The target is Rad52, a DNA repair protein that acts in homologous recombination. The site is a face of beta strands, partly hydrophobic, bordered by loops and a helix that carry charged side chains. All structures and binding outcomes here are computed predictions, and none has been measured in an experiment.

The target sequence, which may cover only one domain, is: MGNKMTQINKKNMEIWEQLSKTNPKYTKPINKGWGTITTIDPMYQIKMMTNQFGPIGKGWSYHVNYHYTDKLIFAEVSIKYCLDAEWREFGPVCSVAPLGKNNGKLDDEAPKKAMTDALTKAFSHIGLCADVFLNEFDGNKYVIDDFDDQNSVKKTTGSTLNNNVANIKRRQNG

The starting design is a helical minibinder of 63 residues: MSLSPESRRALEAIVEEAERNGLSDIARGLLEFFEERGLSEERAQEFLAAARDLVRHEIARRQ

Here is the predicted structure of the unmutated complex.
Amino acid sequence: MGNKMTQINKKNMEIWEQLSKTNPKYTKPINKGWGTITTIDPMYQIKMMTNQFGPIGKGWSYHVNYHYTDKLIFAEVSIKYCLDAEWREFGPVCSVAPLGKNNGKLDDEAPKKAMTDALTKAFSHIGLCADVFLNEFDGNKYVIDDFDDQNSVKKTTGSTLNNNVANIKRRQNG
Amino acid sequence: MSLSPESRRALEAIVEEAERNGLSDIARGLLEFFEERGLSEERAQEFLAAARDLVRHEIARRQ
């Protein structure tokens, strides 16, 4: 079953479709007590943006603002990118993390958690790895696609970035 | 400047849910954040959406 799109709709989806298929090589499942989520390597996301728009700082960039309270840190991310010789911008996209751990001690990774979560959400708004967020991801089919995975930046250190996809679906049931 | 009535109601609902679920530190942090800032309605809605996600996630993690 094919989708028939007007010429305008096809043009509007070009970047989305170029970014939306995720290479399973750069994903990891993380088991939570309530289910399994798919995490995406942050460096893979940076590589995909760079491949699409050019080097960071030249073809795209992002900016983060942090807001601290006694117990929480909020992060706001805005993204700029160059398209057709014009700079475009969207955001802010926001996330928040607790500053404290369950044991009462300060969580020195909280700023990174908030920023990386906001950044991953922001990337998804222009289509980056959208198949994971839309529950359209098929890890066994990726090899057939024309995605470029030339670089070995896929050293996976654990990431909480994809927690939001599973959480969004489960919030509808709460 | 203060939150619109709609945003204040949303904040109160998030805080009440957090308190009901033993997340008093998070609830206090949320009240502190929104009390101390003159946020536009657009910015307030972005921060409220993030706060709602945090509270939901923390409730699920504890159960």

From the binder's second helix, Ile26 and Leu30 rest on target Leu72, Phe33 covers target His67, Thr69 and Phe74, and Asp25 pairs with target Lys71. The third helix lays Phe47, Ala50 and Leu54 across the strands, while its Arg43 and Asp53 form salt bridges to target Glu76 and Lys121, respectively. Each candidate is made from, and compared with, the best binder so far, called the template. Mutations are always in the binder.

The first candidate, bearing Phe47Leu and Ala50Ser, is predicted to stick to the target about as well as the template, which is kept. Leu47 gives up the ring's contacts with target His67 and Glu76 but reaches target Ser95 and Val96 as the binder shifts. Ser50 adds hydrogen bonds to target Ser95 and Lys121. Binder Asp53 loses its salt bridge and binder Arg37 gains one, so gains and losses may cancel.

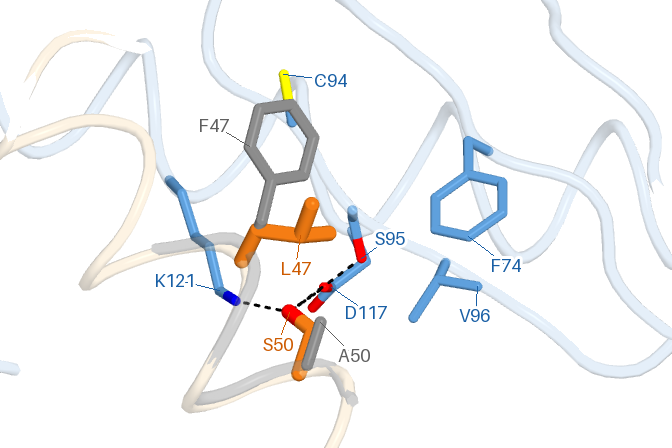
Phe47Leu and Ala50Ser near target Phe74, Cys94, Ser95 and Lys121, with the old binder laid onto the new pose, old side chains gray, new ones orange and target residues blue. Here and below, any dashes link polar atoms that lie close in one sampled model; the text counts only contacts that most of the models share.

Glu32Leu, in the second helix, is expected to weaken the complex. Glu32 hydrogen-bonds to the backbone of target Asp70, which a leucine side chain cannot do, and the candidate cannot be placed reliably on the target. This loop edge seems to prefer a polar partner.

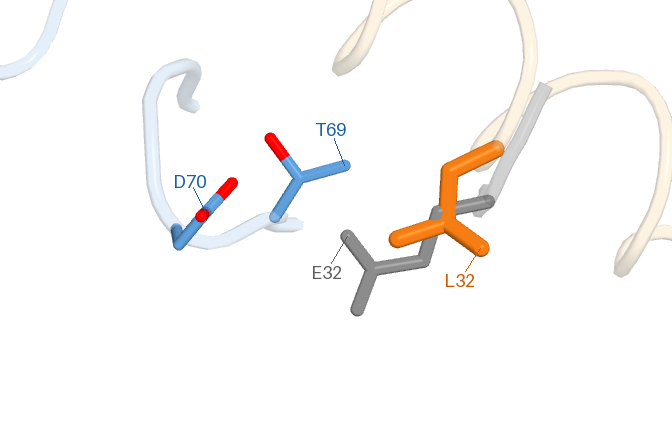
Glu32Leu beside target Thr69 and Asp70.

Taken together, Ala50Trp and Arg61His appear to disfavor binding in the prediction. Ala50 lies against target Cys94 and Ser95, and Arg61 hydrogen-bonds to target Asn102. Tryptophan may be too bulky, or histidine too short, but no dependable bound structure emerges to tell the two apart.

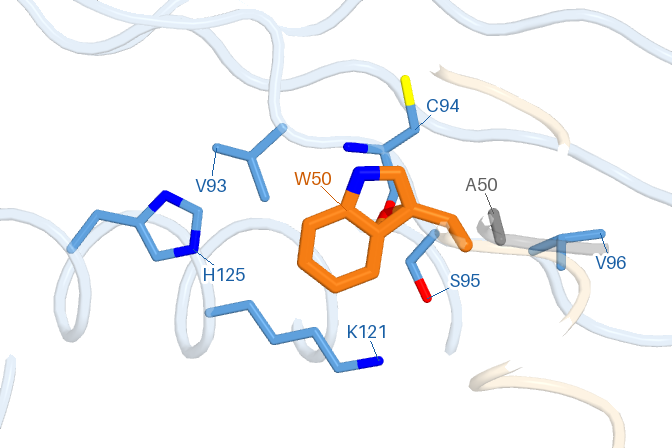
Ala50Trp with target Cys94, Ser95, Val96 and Lys121.

If the binder is given Glu32Gln, it is predicted to bind much as before. Glutamine keeps the hydrogen bond to the backbone of target Asp70 and also leans on target Thr69. The position apparently needs no charge, but the mutation is not adopted at this step.

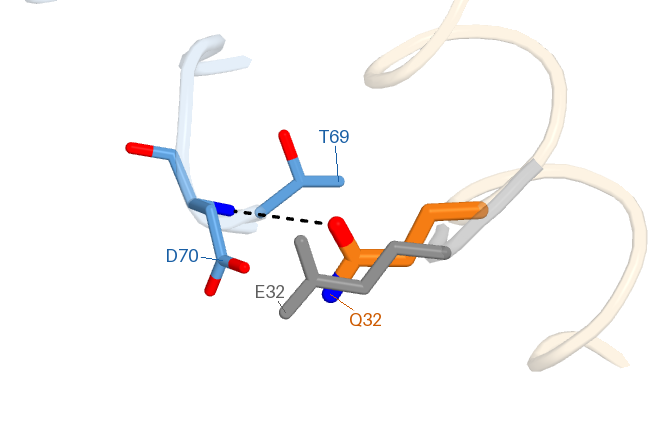
Glu32Gln beside target Thr69 and Asp70.

The binder bearing Arg43Asn and Arg61Gln is modelled as holding the target less well than the template. The arginines reach target Glu76 and Asn102 from opposite ends of the third helix. Shorter, neutral amides may fail to replace those links, although the candidate's placement is too uncertain to show which matters.

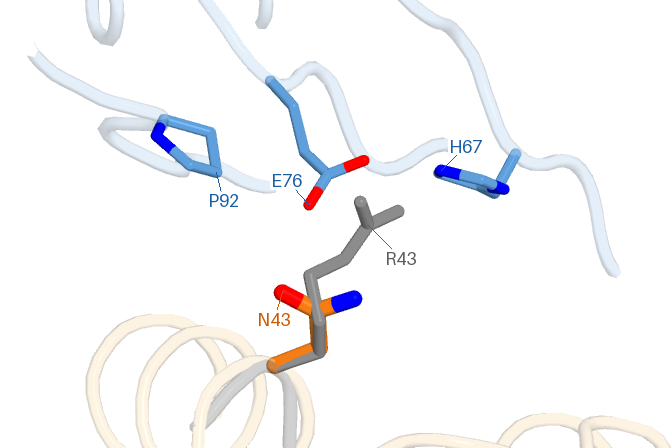
Arg43Asn, laid onto the earlier design's pose, near target His67, Glu76 and Pro92.

Arg43Lys with Asp53Leu is expected to leave the strength of the complex about unchanged, and the template stays. Lysine preserves the salt bridge to target Glu76 and touches target Pro92. Leu53 loses the bridge to target Lys121 and finds no lasting partner, which suggests that this bridge is dispensable, unless Lys43 compensates.

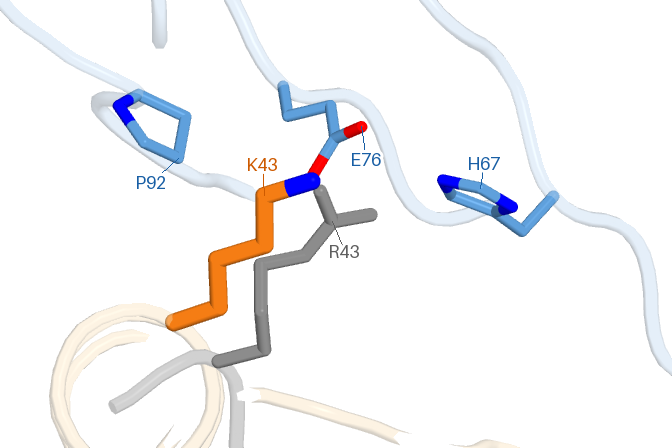
Arg43Lys near target His67, Glu76 and Pro92.

Taken on its own, Glu46Met is predicted to favor binding greatly, and this candidate becomes the template. Glu46, on the third helix, only grazes target Pro92, Val93 and Cys94, whereas methionine settles against target Glu76, Pro92 and Cys94. The flexible hydrophobic chain probably fills an underused patch, while also removing a negative charge near the target's glutamate.

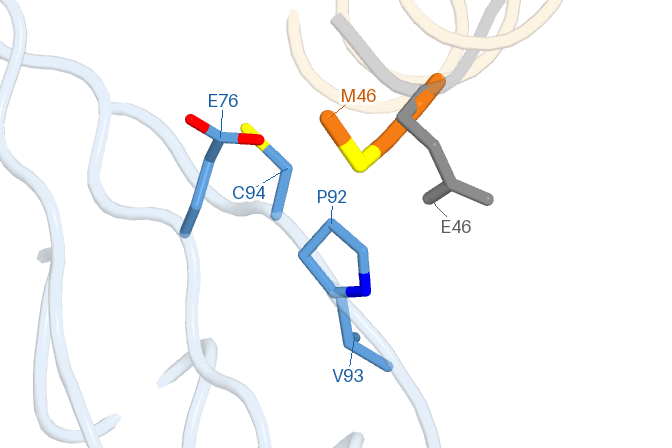
Glu46Met with target Glu76, Pro92, Val93 and Cys94.

Given Arg43Tyr and Ala51Val, the binder is expected to bind far worse. It has no trustworthy docked position. Tyrosine cannot reproduce the salt bridge to target Glu76, and branched valine may suit the helix poorly where Ala51 just brushes target Val96. Either could be responsible.

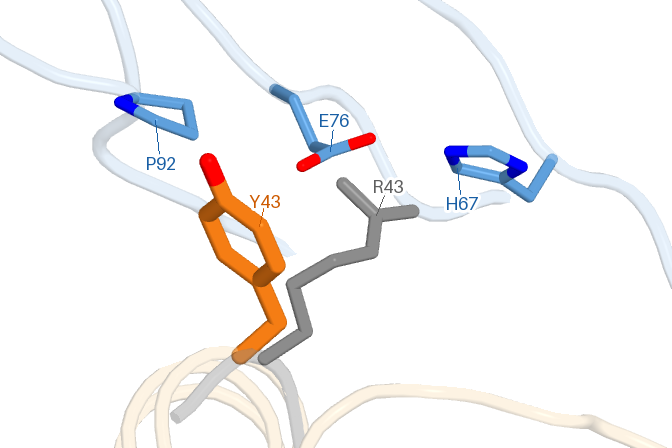
Arg43Tyr, laid onto the earlier design's pose, near target His67, Glu76 and Pro92.

The binder bearing Phe33Met is computed to hold on about as well as the template, which is retained. Methionine covers target His67, Thr69 and Phe74 just as the ring does, so hydrophobic coverage may matter more here than aromaticity. Nearby, binder Glu32, whose charge lies close to that of target Asp70 in this template, recovers its hydrogen bond to that residue's backbone.

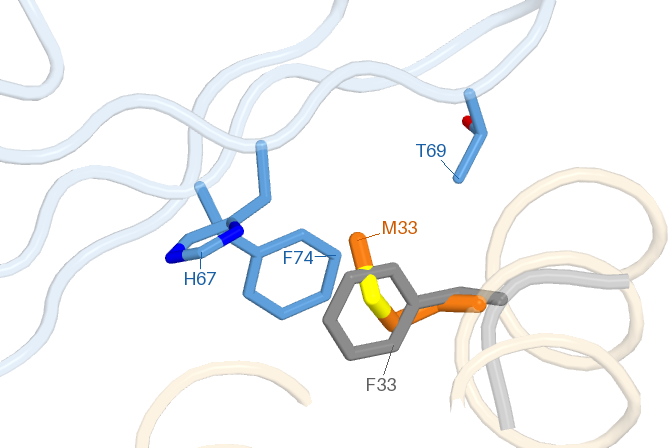
Phe33Met against target His67, Thr69 and Phe74.

Arg28Glu with Glu32Gln is expected to strengthen the complex, and both are carried forward. The template sets Arg28 near target Lys71 and Glu32 near target Asp70, both pairings of like charges. Now Glu28 rests against the lysine, and Gln32 touches target Thr69 and bonds to the aspartate's backbone. Reduced repulsion is a plausible cause, though Glu28 is itself close to that aspartate. Glu32Gln was neutral alone, but on an earlier template, so the credit stays with the pair.

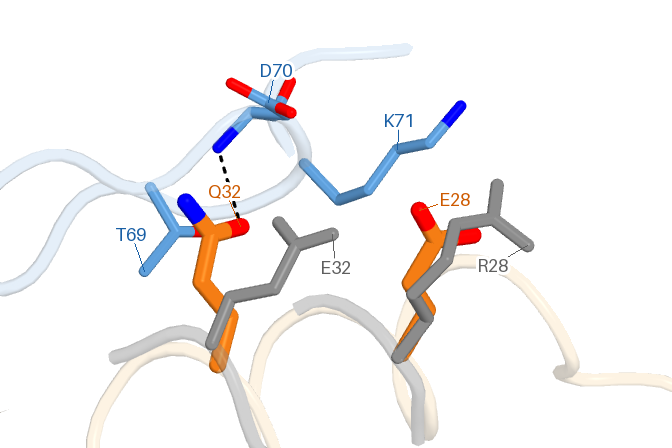
Arg28Glu and Glu32Gln along target Thr69, Asp70 and Lys71.

In combination, Glu28Val and Asp53Met are predicted to disfavor binding strongly. Val28 loses hold of target Lys71, Met53 merely skims target Lys121 in place of a salt bridge, and binder Gln32 loses its bond to the target backbone. Since leucine was tolerated at 53 in another pair, position 28 is the likelier cause, though it is not isolated.

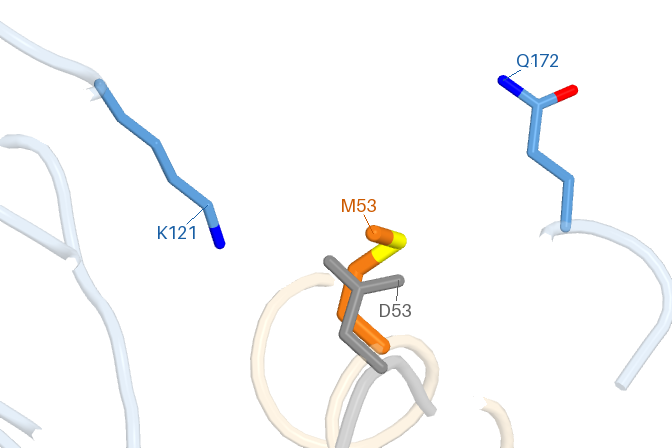
Asp53Met near target Lys121 and Gln172.

If the binder is given Phe33Tyr, its predicted binding is far worse. The ring still lies on target His67, Thr69 and Phe74, but binder Arg37 moves from the backbone of target Tyr68 to target His67, and binder Met46 leaves target Glu76. The added hydroxyl may be unwelcome where phenylalanine and methionine both fit, yet these modest changes do not fully explain so large a loss.

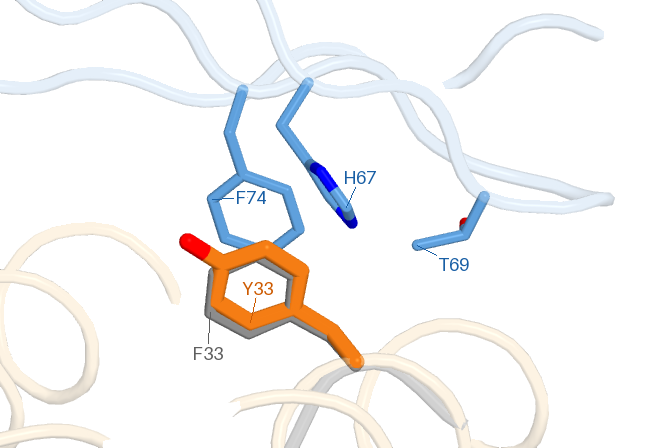
Phe33Tyr against target His67, Thr69 and Phe74.

The binder bearing Ser7Asn and Asp25Tyr is predicted to stick better, and becomes the template. Tyr25 gives up the salt bridge to target Lys71 but still lies against it, extends to target Pro98 and Gly100, and hydrogen-bonds to the glycine's backbone. Binder Ala50 gains target Phe74, while binder Gln32 and Arg61 lose hydrogen bonds. Position 7, in the first helix, makes no stable contact before or after, so the tyrosine's reach is the probable, unproven, explanation.

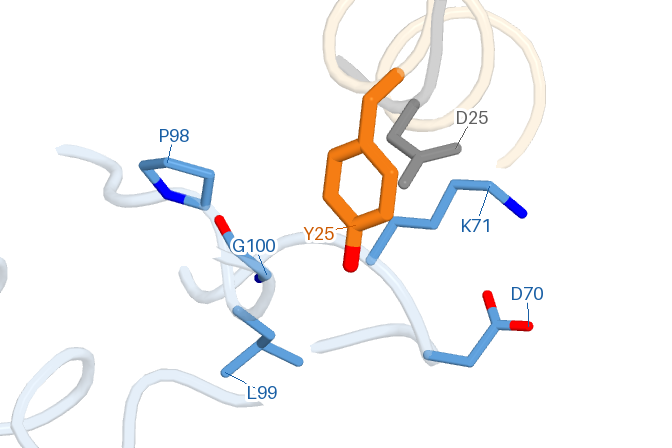
Asp25Tyr with target Lys71, Pro98, Leu99 and Gly100.

Tyr25Glu with Met46Glu is expected to weaken the complex greatly. Glu25 restores a salt bridge to target Lys71 but abandons target Pro98 and Gly100, and Glu46 hardly reaches target Pro92 and Cys94. Binder Gln32 and Arg61 regain their hydrogen bonds, yet these polar gains apparently cannot replace the lost packing.

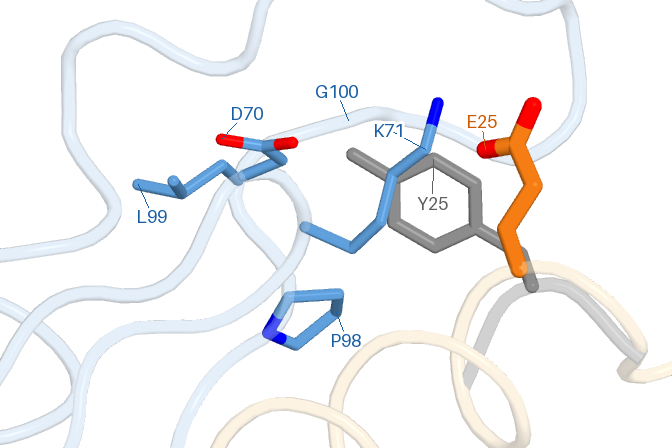
Tyr25Glu with target Lys71, Pro98, Leu99 and Gly100.

Taken together, Leu54Gln and Arg56Ala appear to lower the modelled affinity. Leu54 spans target Val96 and Pro98, whereas polar glutamine keeps only the valine. Ala56 drops a marginal contact with target Arg170, and binder Arg62 loses a hydrogen bond to target Asn102. Poorer hydrophobic coverage at 54 is a reasonable reading, though both mutations may contribute.

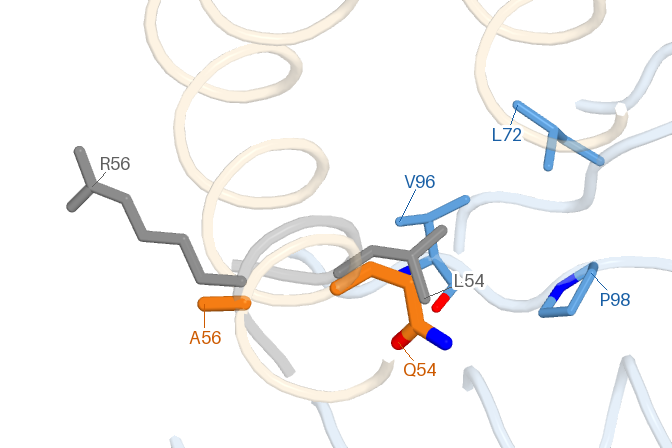
Leu54Gln and Arg56Ala with target Leu72, Val96 and Pro98.

Given Arg37His and Phe47Leu, the binder is predicted to bind far worse. In the template, loop residue Arg37 bonds to the backbone of target Tyr68, and Phe47 sits among target His67, Phe74, Glu76 and Cys94. The candidate yields no reliable arrangement to compare. Leu47 was tolerated alongside Ser50 in a shifted pose, so the loss may reflect His37, the different surroundings of Leu47, or both.

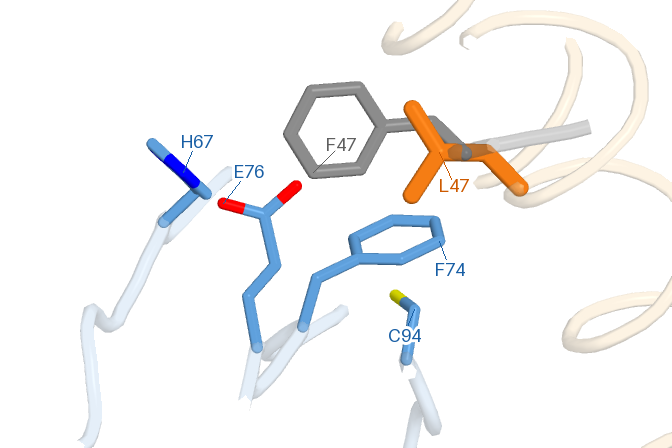
Phe47Leu among target His67, Phe74, Glu76 and Cys94.

The binder bearing Asp53Glu is computed to stick about as well as the template, so Asp53 stays. The longer acid makes the same salt bridge to target Lys121, whose flexible side chain presumably accommodates the difference.

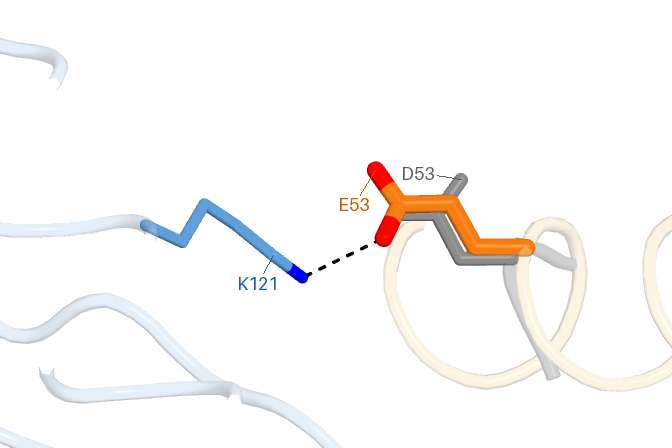
Asp53Glu beside target Lys121.

Tyr25Gln with Arg43Gly is expected to weaken the complex sharply. Gln25 loses target Pro98 and Gly100 and scarcely meets target Lys71, while Gly43 has no side chain to pair with target Glu76 and may loosen its helix. Binder Glu28, Ala50 and Arg62 also lose contacts. With both contacting helices altered, the cost cannot be divided between the mutations.

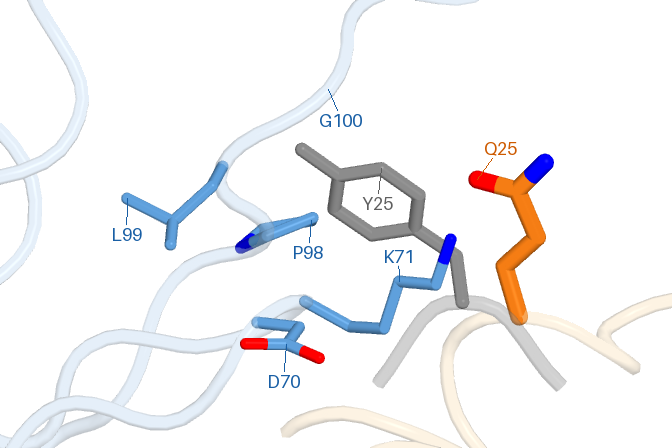
Tyr25Gln with target Lys71, Pro98, Leu99 and Gly100.

The best design overall carries Ser7Asn, Asp25Tyr, Arg28Glu, Glu32Gln and Glu46Met. It is predicted to bind far better than the start, and its interface is modelled with confidence.

Its sequence is: MSLSPENRRALEAIVEEAERNGLSYIAEGLLQFFEERGLSEERAQMFLAAARDLVRHEIARRQ

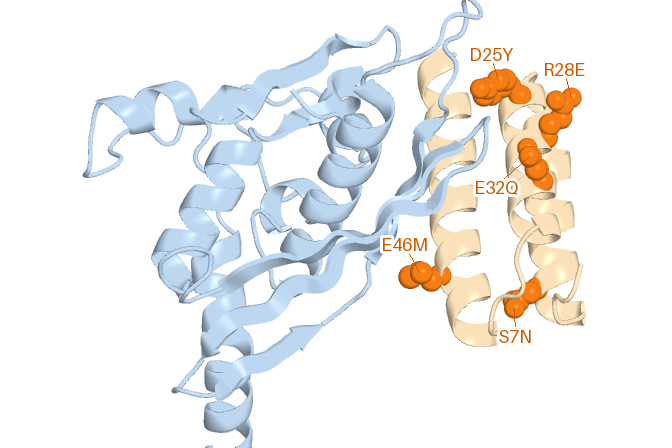
The final complex, with the target pale blue, the binder pale orange and the side chains that differ from the start as orange spheres.

The predictions favor a binder that covers the target's strands with hydrophobic side chains: Leu30, phenylalanine or methionine at 33, Met46, Phe47, a small Ala50 and Leu54. Methionine at 46, against target Glu76, Pro92 and Cys94, is the only gain traced to a single mutation. At the edges, they favor tyrosine at 25 reaching target Pro98 and Gly100, glutamate at 28 beside target Lys71, and neutral, polar glutamine at 32. They also favor a positive side chain at 43 facing target Glu76, and possibly Arg37 at the backbone of target Tyr68. Either acid serves at 53 opposite target Lys121, though that bridge may be optional.

The clearest things to avoid are tyrosine at 33 and leucine at 32, each of which lowers predicted binding by itself, and glutamate at 46. Paired mutations argue, less directly, against removing the charge at 43, losing the ring at 25, and placing valine at 28, tryptophan at 50 or glutamine at 54.